# Side-chain swaps in a nanobody against RelE

The target is RelE, the mRNA-degrading endonuclease of a RelBE toxin-antitoxin system from Bacteroidota.

Target sequence: MKVDFLAKFDKDVDNILDKSILEDIADVIETVELAENITELKNIKKLVGFKNAYRIKIGKYRIGFFFENQTVEFARVVHRKDIYKIFP

Starting nanobody, numbered sequentially along its chain: EVQLVESGGGLVQPGGSLTLSCAASGFTFILFPMAWYRQAPGKKRELVAGISAKGRTRYMDSVKGRFTISRDNAKNSVYLQMNSLRAEDTAVYYCATSKRYSVFIDPDDDVLWGQGTLVTVSS

The predicted pose of the binder on its target:
Amino acid sequence: MKVDFLAKFDKDVDNILDKSILEDIADVIETVELAENITELKNIKKLVGFKNAYRIKIGKYRIGFFFENQTVEFARVVHRKDIYKIFP
Amino acid sequence: EVQLVESGGGLVQPGGSLTLSCAASGFTFILFPMAWYRQAPGKKRELVAGISAKGRTRYMDSVKGRFTISRDNAKNSVYLQMNSLRAEDTAVYYCATSKRYSVFIDPDDDVLWGQGTLVTVSS
């Protein structure tokens, strides 16, 4: 699938110092780009009440993204306690 | 600011070997794909080898089995081991990355380039 990134995602990444989390983020990005459809993704949840909003679980962190027209738009990556406050 | 600095180019005989290095700075290197491109005089710049953040590799057909791309995330560096060099490998070699997080550099996206290092294969 095609991948795009919001500026807030880049800012969130800059705040992450844990290399193991950064490696997991890289793995998620690679998996999404290589996947043909969203159903191939593990640890994914569609958010009820929002247009095409999803979360991916990576340890204590969550990646928030939008999906439309075979494009995944990475929006946020933050600790699980913070994601539902800021995403979508 | 993003910087990519290549080194290791030079003059080598056919059948010889060289190792190119690229030092990267100014971005979160571990998340970005890296690649080596080359450009011979009068030709288009072409992909030689690419490497994902997780170490997945791609090679152009003519270099498969002779060239090896690798990365060291602790040193923010990418390497190209070139073995069994041929005259047609003569080119300026460029280290490259993408402005976006992706598995491999998409040639249709904004690509960030180093200044290049010259490799000459001649008897």
């Amino acid at each position: 699938m095609k991948v795009d990134f919001l500026a807030k995602f880049d800012k969130d990444v800059d705040n992450i110092l844990d290399k193991s989390i950064l490696e997991d983020i890289a793995d998620v990005i690679e998996t999404v780009e290589l996947a043909e459809n969203i159903t191939e993704l593990k640890n994914i949840k569609k958010l009820v009440g929002f247009k095409n909003a999803y979360r991916i679980k990576i340890g204590k962190y969550r990646i928030g993204f939008f999906f439309e027209n075979q494009t995944v738009e990475f929006a946020r990556v933050v600790h699980r306690k913070d994601i539902y406050k800021i995403f979508p | 600011e993003v910087q990519l600095v290549e080194s290791g180019g030079g003059l080598v005989q056919p059948g010889g070997s060289l190792t190119l290095s690229c030092a990267a700075s100014g971005f979160t290197f571990i998340l970005f794909p890296m690649a080596w491109y080359r450009q011979a005089p009068g030709k288009k710049r072409e992909l030689v080898a690419g490497i994902s953040a997780k170490g997945r590799t791609r090679y152009m057909d003519s270099v498969k089995g002779r060239f090896t791309i690798s990365r060291d995330n602790a040193k923010n560096s990418v390497y190209l081991q070139m073995n069994s060099l041929r005259a047609e490998d003569t080119a300026v070699y460029y280290c490259a990355t993408s402005k976006r997080y992706s598995v491999f550099i998409d040639p249709d996206d904004d690509v960030l380039w180093g200044q290049g290092t010259l490799v000459t294969v001649s008897s």

All structures and binding effects here are computed from models, not measured.

## CDR3 beside the target's N-terminal region

The nanobody's Arg100, in CDR3, hydrogen-bonds to the backbone of target Val3, on a strand. What does Arg100Met do?

Computed binding goes down relative to the starting design, which serves as the reference until a variant improves on it. The model cannot place this variant reliably. A greasy side chain may be a poor partner for the strand's polar backbone.

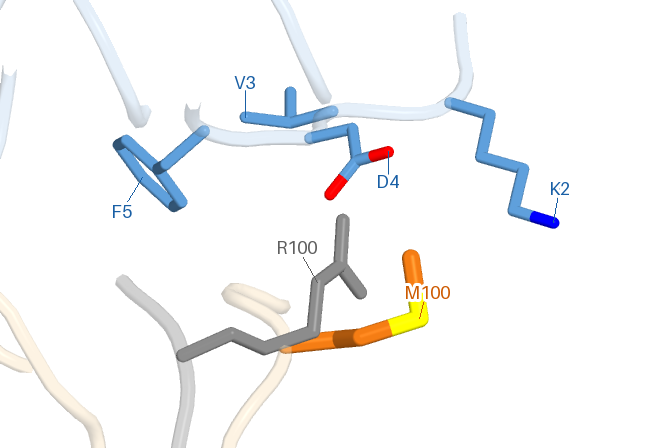
Arg100Met, with the old side chain in gray, the new one in orange, and target Lys2, Val3, Asp4 and Phe5 in blue. The close-ups each come from a single predicted structure, whose polar contacts are dashed; the text goes by what most predictions agree on, which may be fewer bonds.

Next door, binder Tyr101 rests against target Phe5, Phe9 and Ile29. How does Tyr101Thr fare?

Predicted binding is about the same, and the reference keeps tyrosine. Thr101 hydrogen-bonds to target Glu33. Binder Thr28 gains contact with target Val13 and a hydrogen bond to Asp14, while binder Ser102 meets target Ile29. These additions may offset the lost aromatic packing.

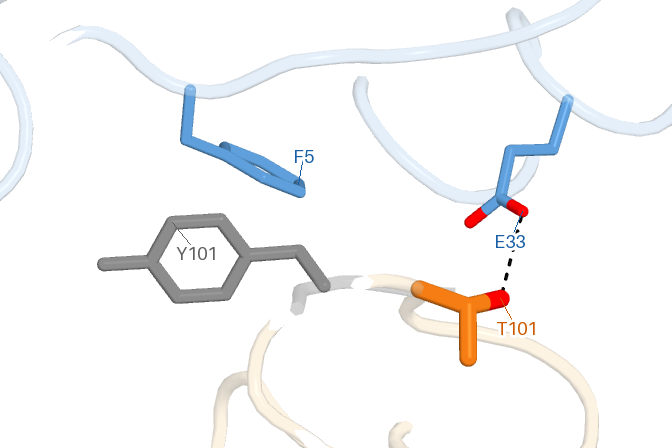
Tyr101Thr with target Phe5 and Glu33, the old binder laid onto the new pose.

What if Arg100Leu puts a branched hydrocarbon in place of the arginine that reaches target Val3?

The swap is computed to be unfavorable. Its contacts are uncertain, but leucine's side chain has nothing to offer a polar backbone and might shield it from water.

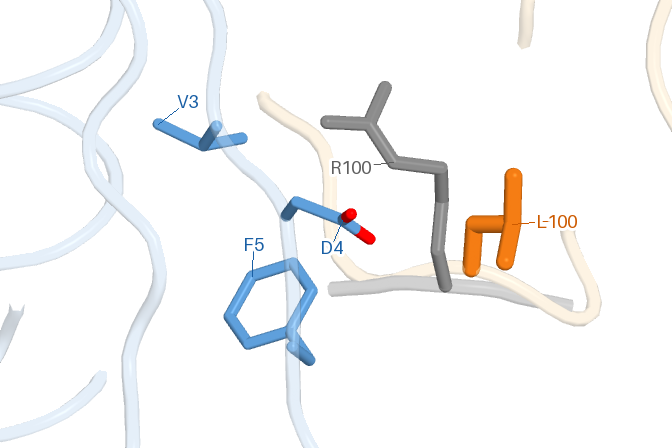
Arg100Leu beside target Val3, Asp4 and Phe5.

## CDR2 on the helix and CDR3 at the strand

In CDR2, binder Lys54 lies along Ala26, Asp27 and Glu30 of a target helix. What follows from Lys54Ala?

Computed binding hardly moves, so the swap is not kept. Ala54 touches only target Glu30, and binder Ile30 picks up target Lys19. The long, charged side chain appears dispensable here.

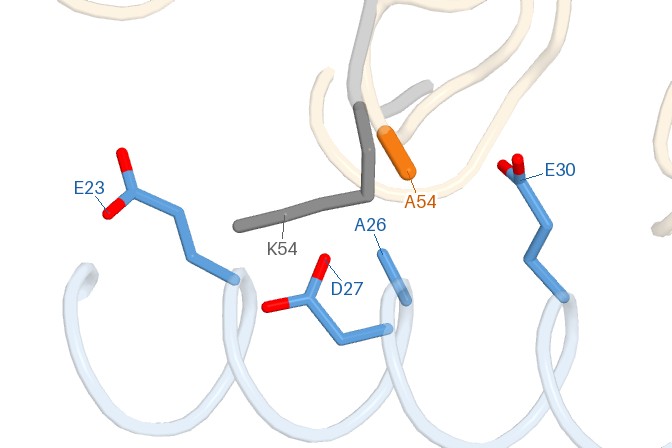
Lys54Ala beside target Glu23, Ala26, Asp27 and Glu30.

Arg100Tyr replaces the binder's hydrogen-bond donor to target Val3 with a ring bearing a hydroxyl. Which way does the prediction go?

Predicted binding is weaker, and no dependable bound arrangement emerges. The hydroxyl apparently does not make a bulky, largely nonpolar ring acceptable here.

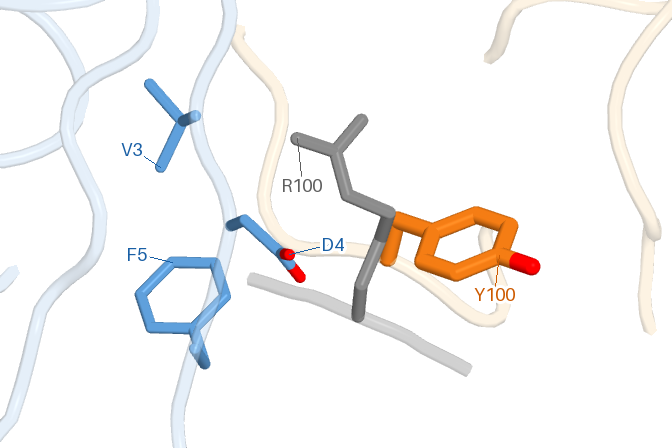
Arg100Tyr with target Val3, Asp4 and Phe5.

And what of Arg100Ser, which leaves a short polar group where arginine stretched to the target's Val3 backbone?

Computed binding is essentially unchanged, and Arg100 stays. The variant's placement is uncertain, so contacts cannot explain the tie. It does suggest that adding hydrophobic bulk costs more than losing arginine.

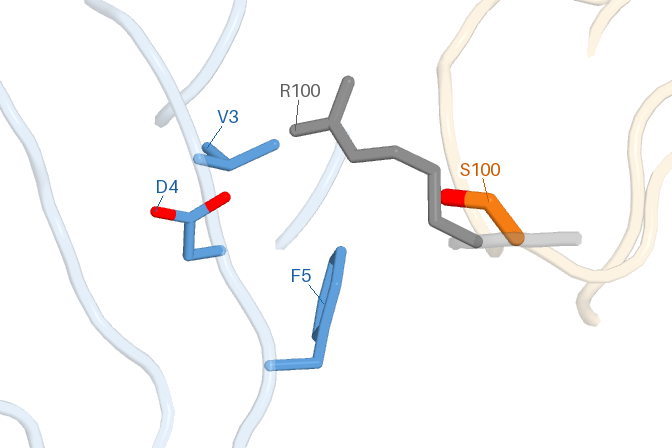
Arg100Ser near target Val3, Asp4 and Phe5.

Arg100Ile exchanges the same link to target Val3 for a side chain that branches close to the backbone. What is the effect?

Computed binding drops. The geometry is again unresolved, but the result fits the idea that this position disfavors large nonpolar groups.

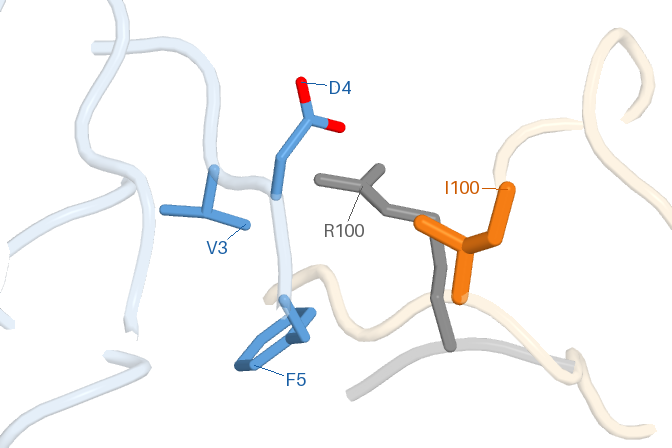
Arg100Ile laid onto the reference pose, with target Val3, Asp4 and Phe5.

Back in CDR2, how does Lys54Tyr compare with the lysine lying across target Ala26, Asp27 and Glu30?

This variant is computed to be unfavorable, with no trustworthy picture of its contacts. Since alanine is tolerated, the likelier problem is fitting a rigid ring against this acidic stretch of helix.

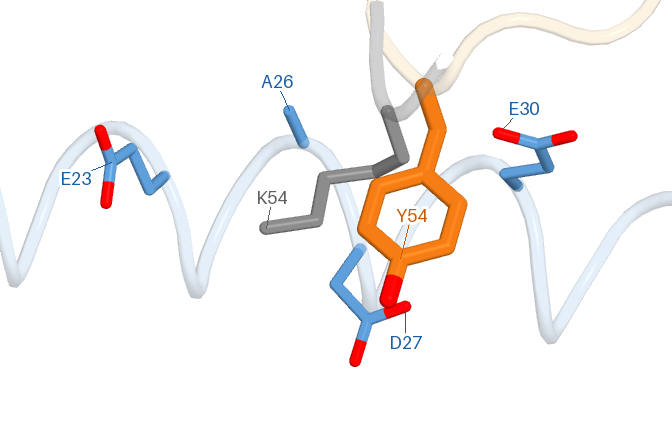
Lys54Tyr with target Glu23, Ala26, Asp27 and Glu30.

## CDR1 and the patch between the helices

Binder Leu31, in CDR1, nestles among target Val13, Leu22, Ile25 and Ala26. What happens with Leu31Met?

Predicted binding is stronger, and this variant becomes the reference. Met31 touches the same residues, so no new partner explains the gain. Its flexible, unbranched chain may fit the hydrophobic patch more closely.

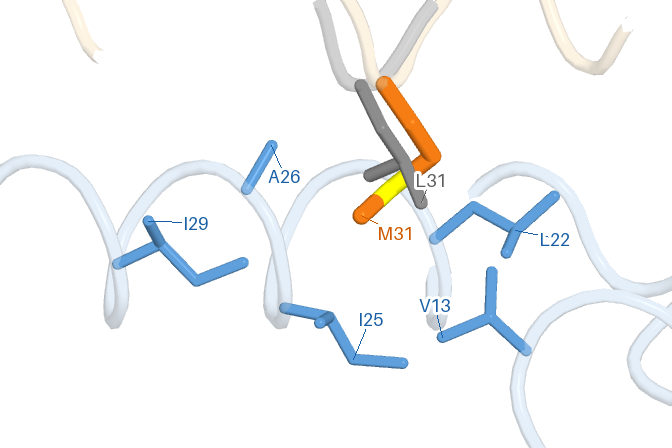
Leu31Met among target Val13, Leu22, Ile25, Ala26 and Ile29.

Nearby, binder Thr28 just grazes target Leu22 in this reference. What does Thr28Ile change?

Computed binding goes up, and Ile28 is carried forward with Met31. It makes light contact with target Val13, Asp14 and Leu22. A larger, nonpolar side chain plausibly suits the rim of the hydrophobic patch, though such faint contacts are thin evidence.

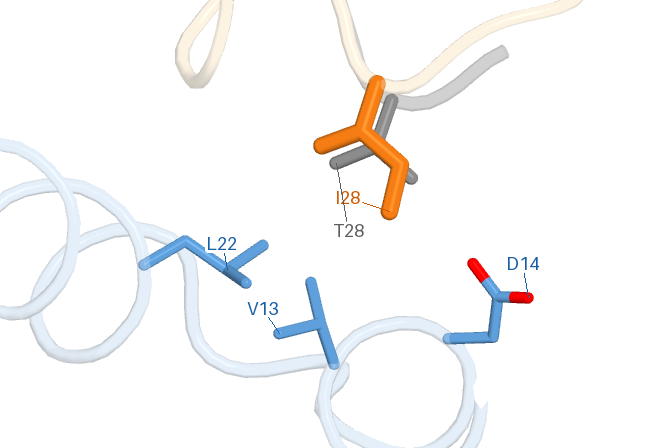
Thr28Ile beside target Val13, Asp14 and Leu22.

## CDR3 and CDR1 around the hydrophobic surface

Binder Ser102, in CDR3, only brushes target Glu33. How does Ser102Gly, which removes the side chain, turn out?

The swap is computed to be favorable and joins Ile28 and Met31 in the reference. Gly102 lightly touches target Ile29 and Glu33. Meanwhile, binder Lys54 loses a salt bridge to target Asp27, and binder Arg100 loses contact with target Phe5. These changes do not explain the gain; glycine may let the loop adopt a less strained shape.

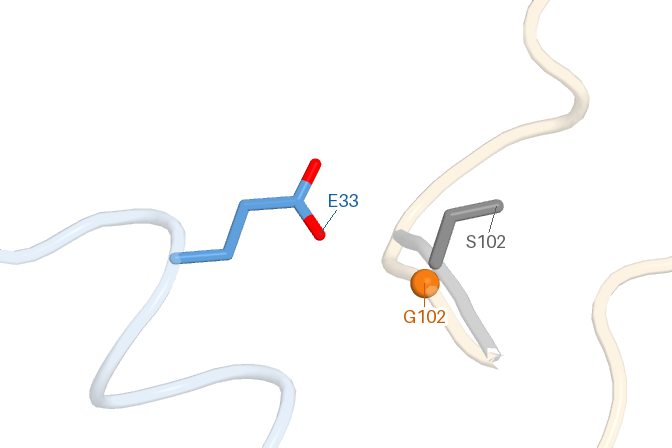
Ser102Gly next to target Glu33.

Binder Met31 sits against target Val13, Leu22, Ile25 and Ala26. What comes of placing an imidazole ring there with Met31His?

Predicted binding is far weaker, and the model settles on no reliable complex. Histidine is rigid and polar, and these hydrocarbon side chains would probably leave its nitrogens without hydrogen-bond partners.

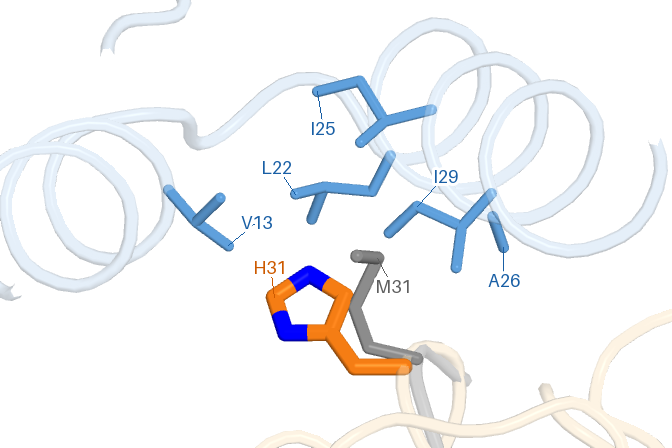
Met31His laid onto the reference pose, with target Val13, Leu22, Ile25, Ala26 and Ile29.

Tyr101Ile substitutes an aliphatic group for the binder ring that meets target Phe5, Phe9 and Ile29. How does it compare with the reference?

Computed binding falls sharply. Ile101 contacts target Phe5, Asp10 and Val13, with a backbone hydrogen bond to Asp10. Binder Val103 loses its backbone hydrogen bond to target Glu33 and its contact with Leu34, and binder Arg100 trades a salt bridge with target Asp4 for a hydrogen bond to the Phe5 backbone.

A new backbone hydrogen bond from binder Lys54 to target Glu30 and a salt bridge from binder Arg56 to target Glu33 do not compensate. Because threonine is tolerated at position 101 in the starting design, the cost may come from a shift of CDR3 in this reference more than from losing the ring itself.

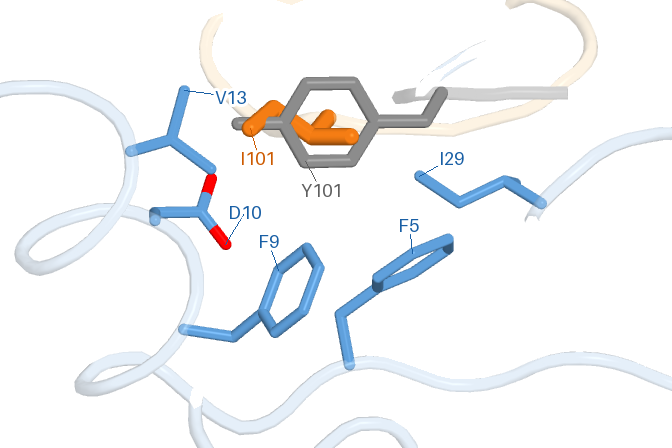
Tyr101Ile with target Phe5, Phe9, Asp10, Val13 and Ile29.

## CDR2 and CDR1 along the helical face

Binder Arg56, in CDR2, forms a salt bridge with target Glu30 and leans on Leu34. What does Arg56Phe do?

Predicted binding weakens. Phe56 keeps the contact with target Leu34 but cannot pair with Glu30. Binder Ala53 and Lys54 gain backbone hydrogen bonds to that glutamate, which seem not to replace the charge pairing.

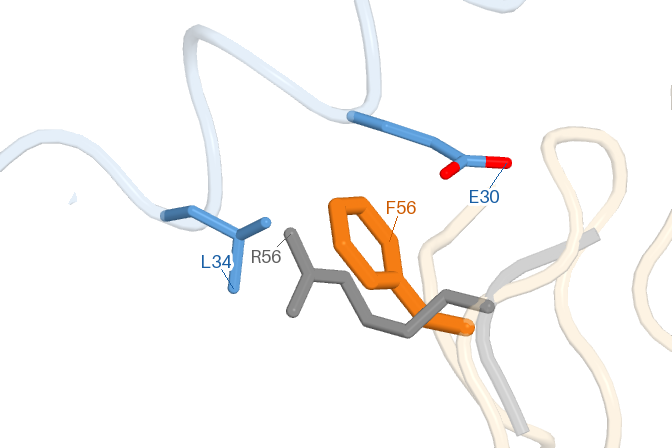
Arg56Phe beside target Glu30 and Leu34.

Arg56Asn offers a short, neutral amide where arginine engages target Glu30 and Leu34. Where does that leave the design?

Computed binding goes down, so Arg56 stays. Asn56 hydrogen-bonds to target Glu30 but no longer reaches Leu34. Together with the phenylalanine result, this suggests that arginine's charge matters, perhaps along with its length.

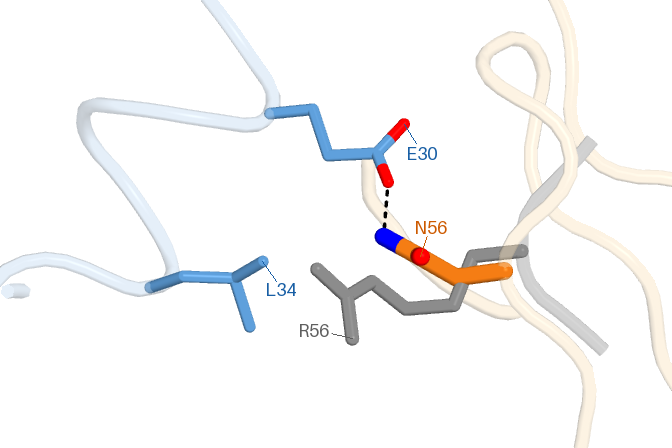
Arg56Asn with target Glu30 and Leu34.

In CDR1, what is the effect of Met31Thr on the binder's contact with target Val13, Leu22, Ile25 and Ala26?

The swap is computed to be strongly unfavorable, and the new contacts cannot be assigned with confidence. Threonine is probably too short and too polar for a patch that accommodates leucine and methionine.

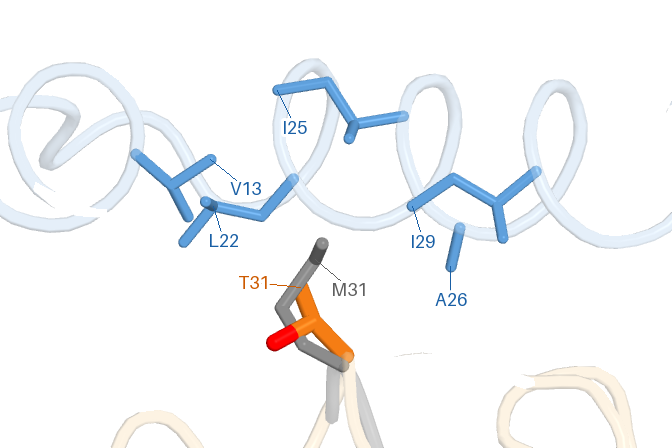
Met31Thr among target Val13, Leu22, Ile25, Ala26 and Ile29.

## The whole interface

The best design of the series carries Thr28Ile, Leu31Met and Ser102Gly. Its predicted binding is far stronger than that of the starting nanobody, and its interface is modelled with confidence.

Final sequence: EVQLVESGGGLVQPGGSLTLSCAASGFIFIMFPMAWYRQAPGKKRELVAGISAKGRTRYMDSVKGRFTISRDNAKNSVYLQMNSLRAEDTAVYYCATSKRYGVFIDPDDDVLWGQGTLVTVSS

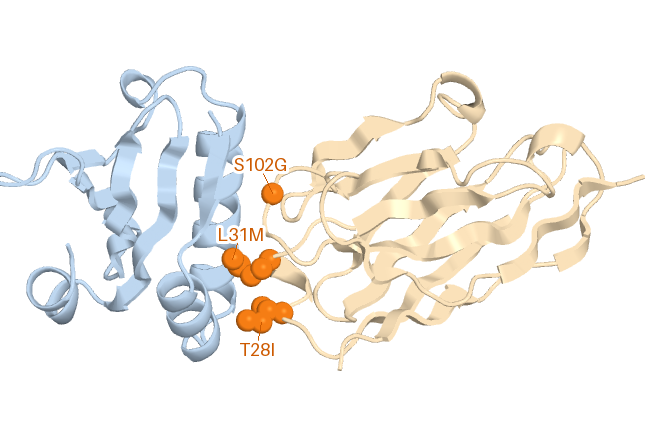
The final complex, with the target in pale blue, the binder in pale orange, and side chains that differ from the start as orange spheres.

The predictions favor a binder that covers the target's hydrophobic helical patch with nonpolar CDR1 side chains. Position 31 does best with methionine against target Val13, Leu22, Ile25 and Ala26. Around it, binder Ile28 meets target Val13, and binder Ile30 meets target Lys19 and Leu22.

In CDR2, they favor a long, positive side chain at position 56, where arginine pairs with target Glu30 and reaches Leu34. Binder Ser52 also hydrogen-bonds to that glutamate, while position 54 accepts lysine or alanine.

In CDR3, the preferred arrangement has glycine at 102, Tyr101 against target Phe5, Phe9 and Ile29, and binder Val103 against target Glu30, Glu33 and Leu34. Position 100 suits a polar residue: arginine pairs with target Asp4 in the final model, and serine is tolerated in the starting design. Binder Ile30, Ser52 and Val103 are never varied, so their roles rest on modelled contacts alone.

The predictions argue against bulky, largely nonpolar residues at binder position 100, tyrosine at 54 and loss of the charge at 56, and most strongly against isoleucine at 101 or a polar side chain at 31.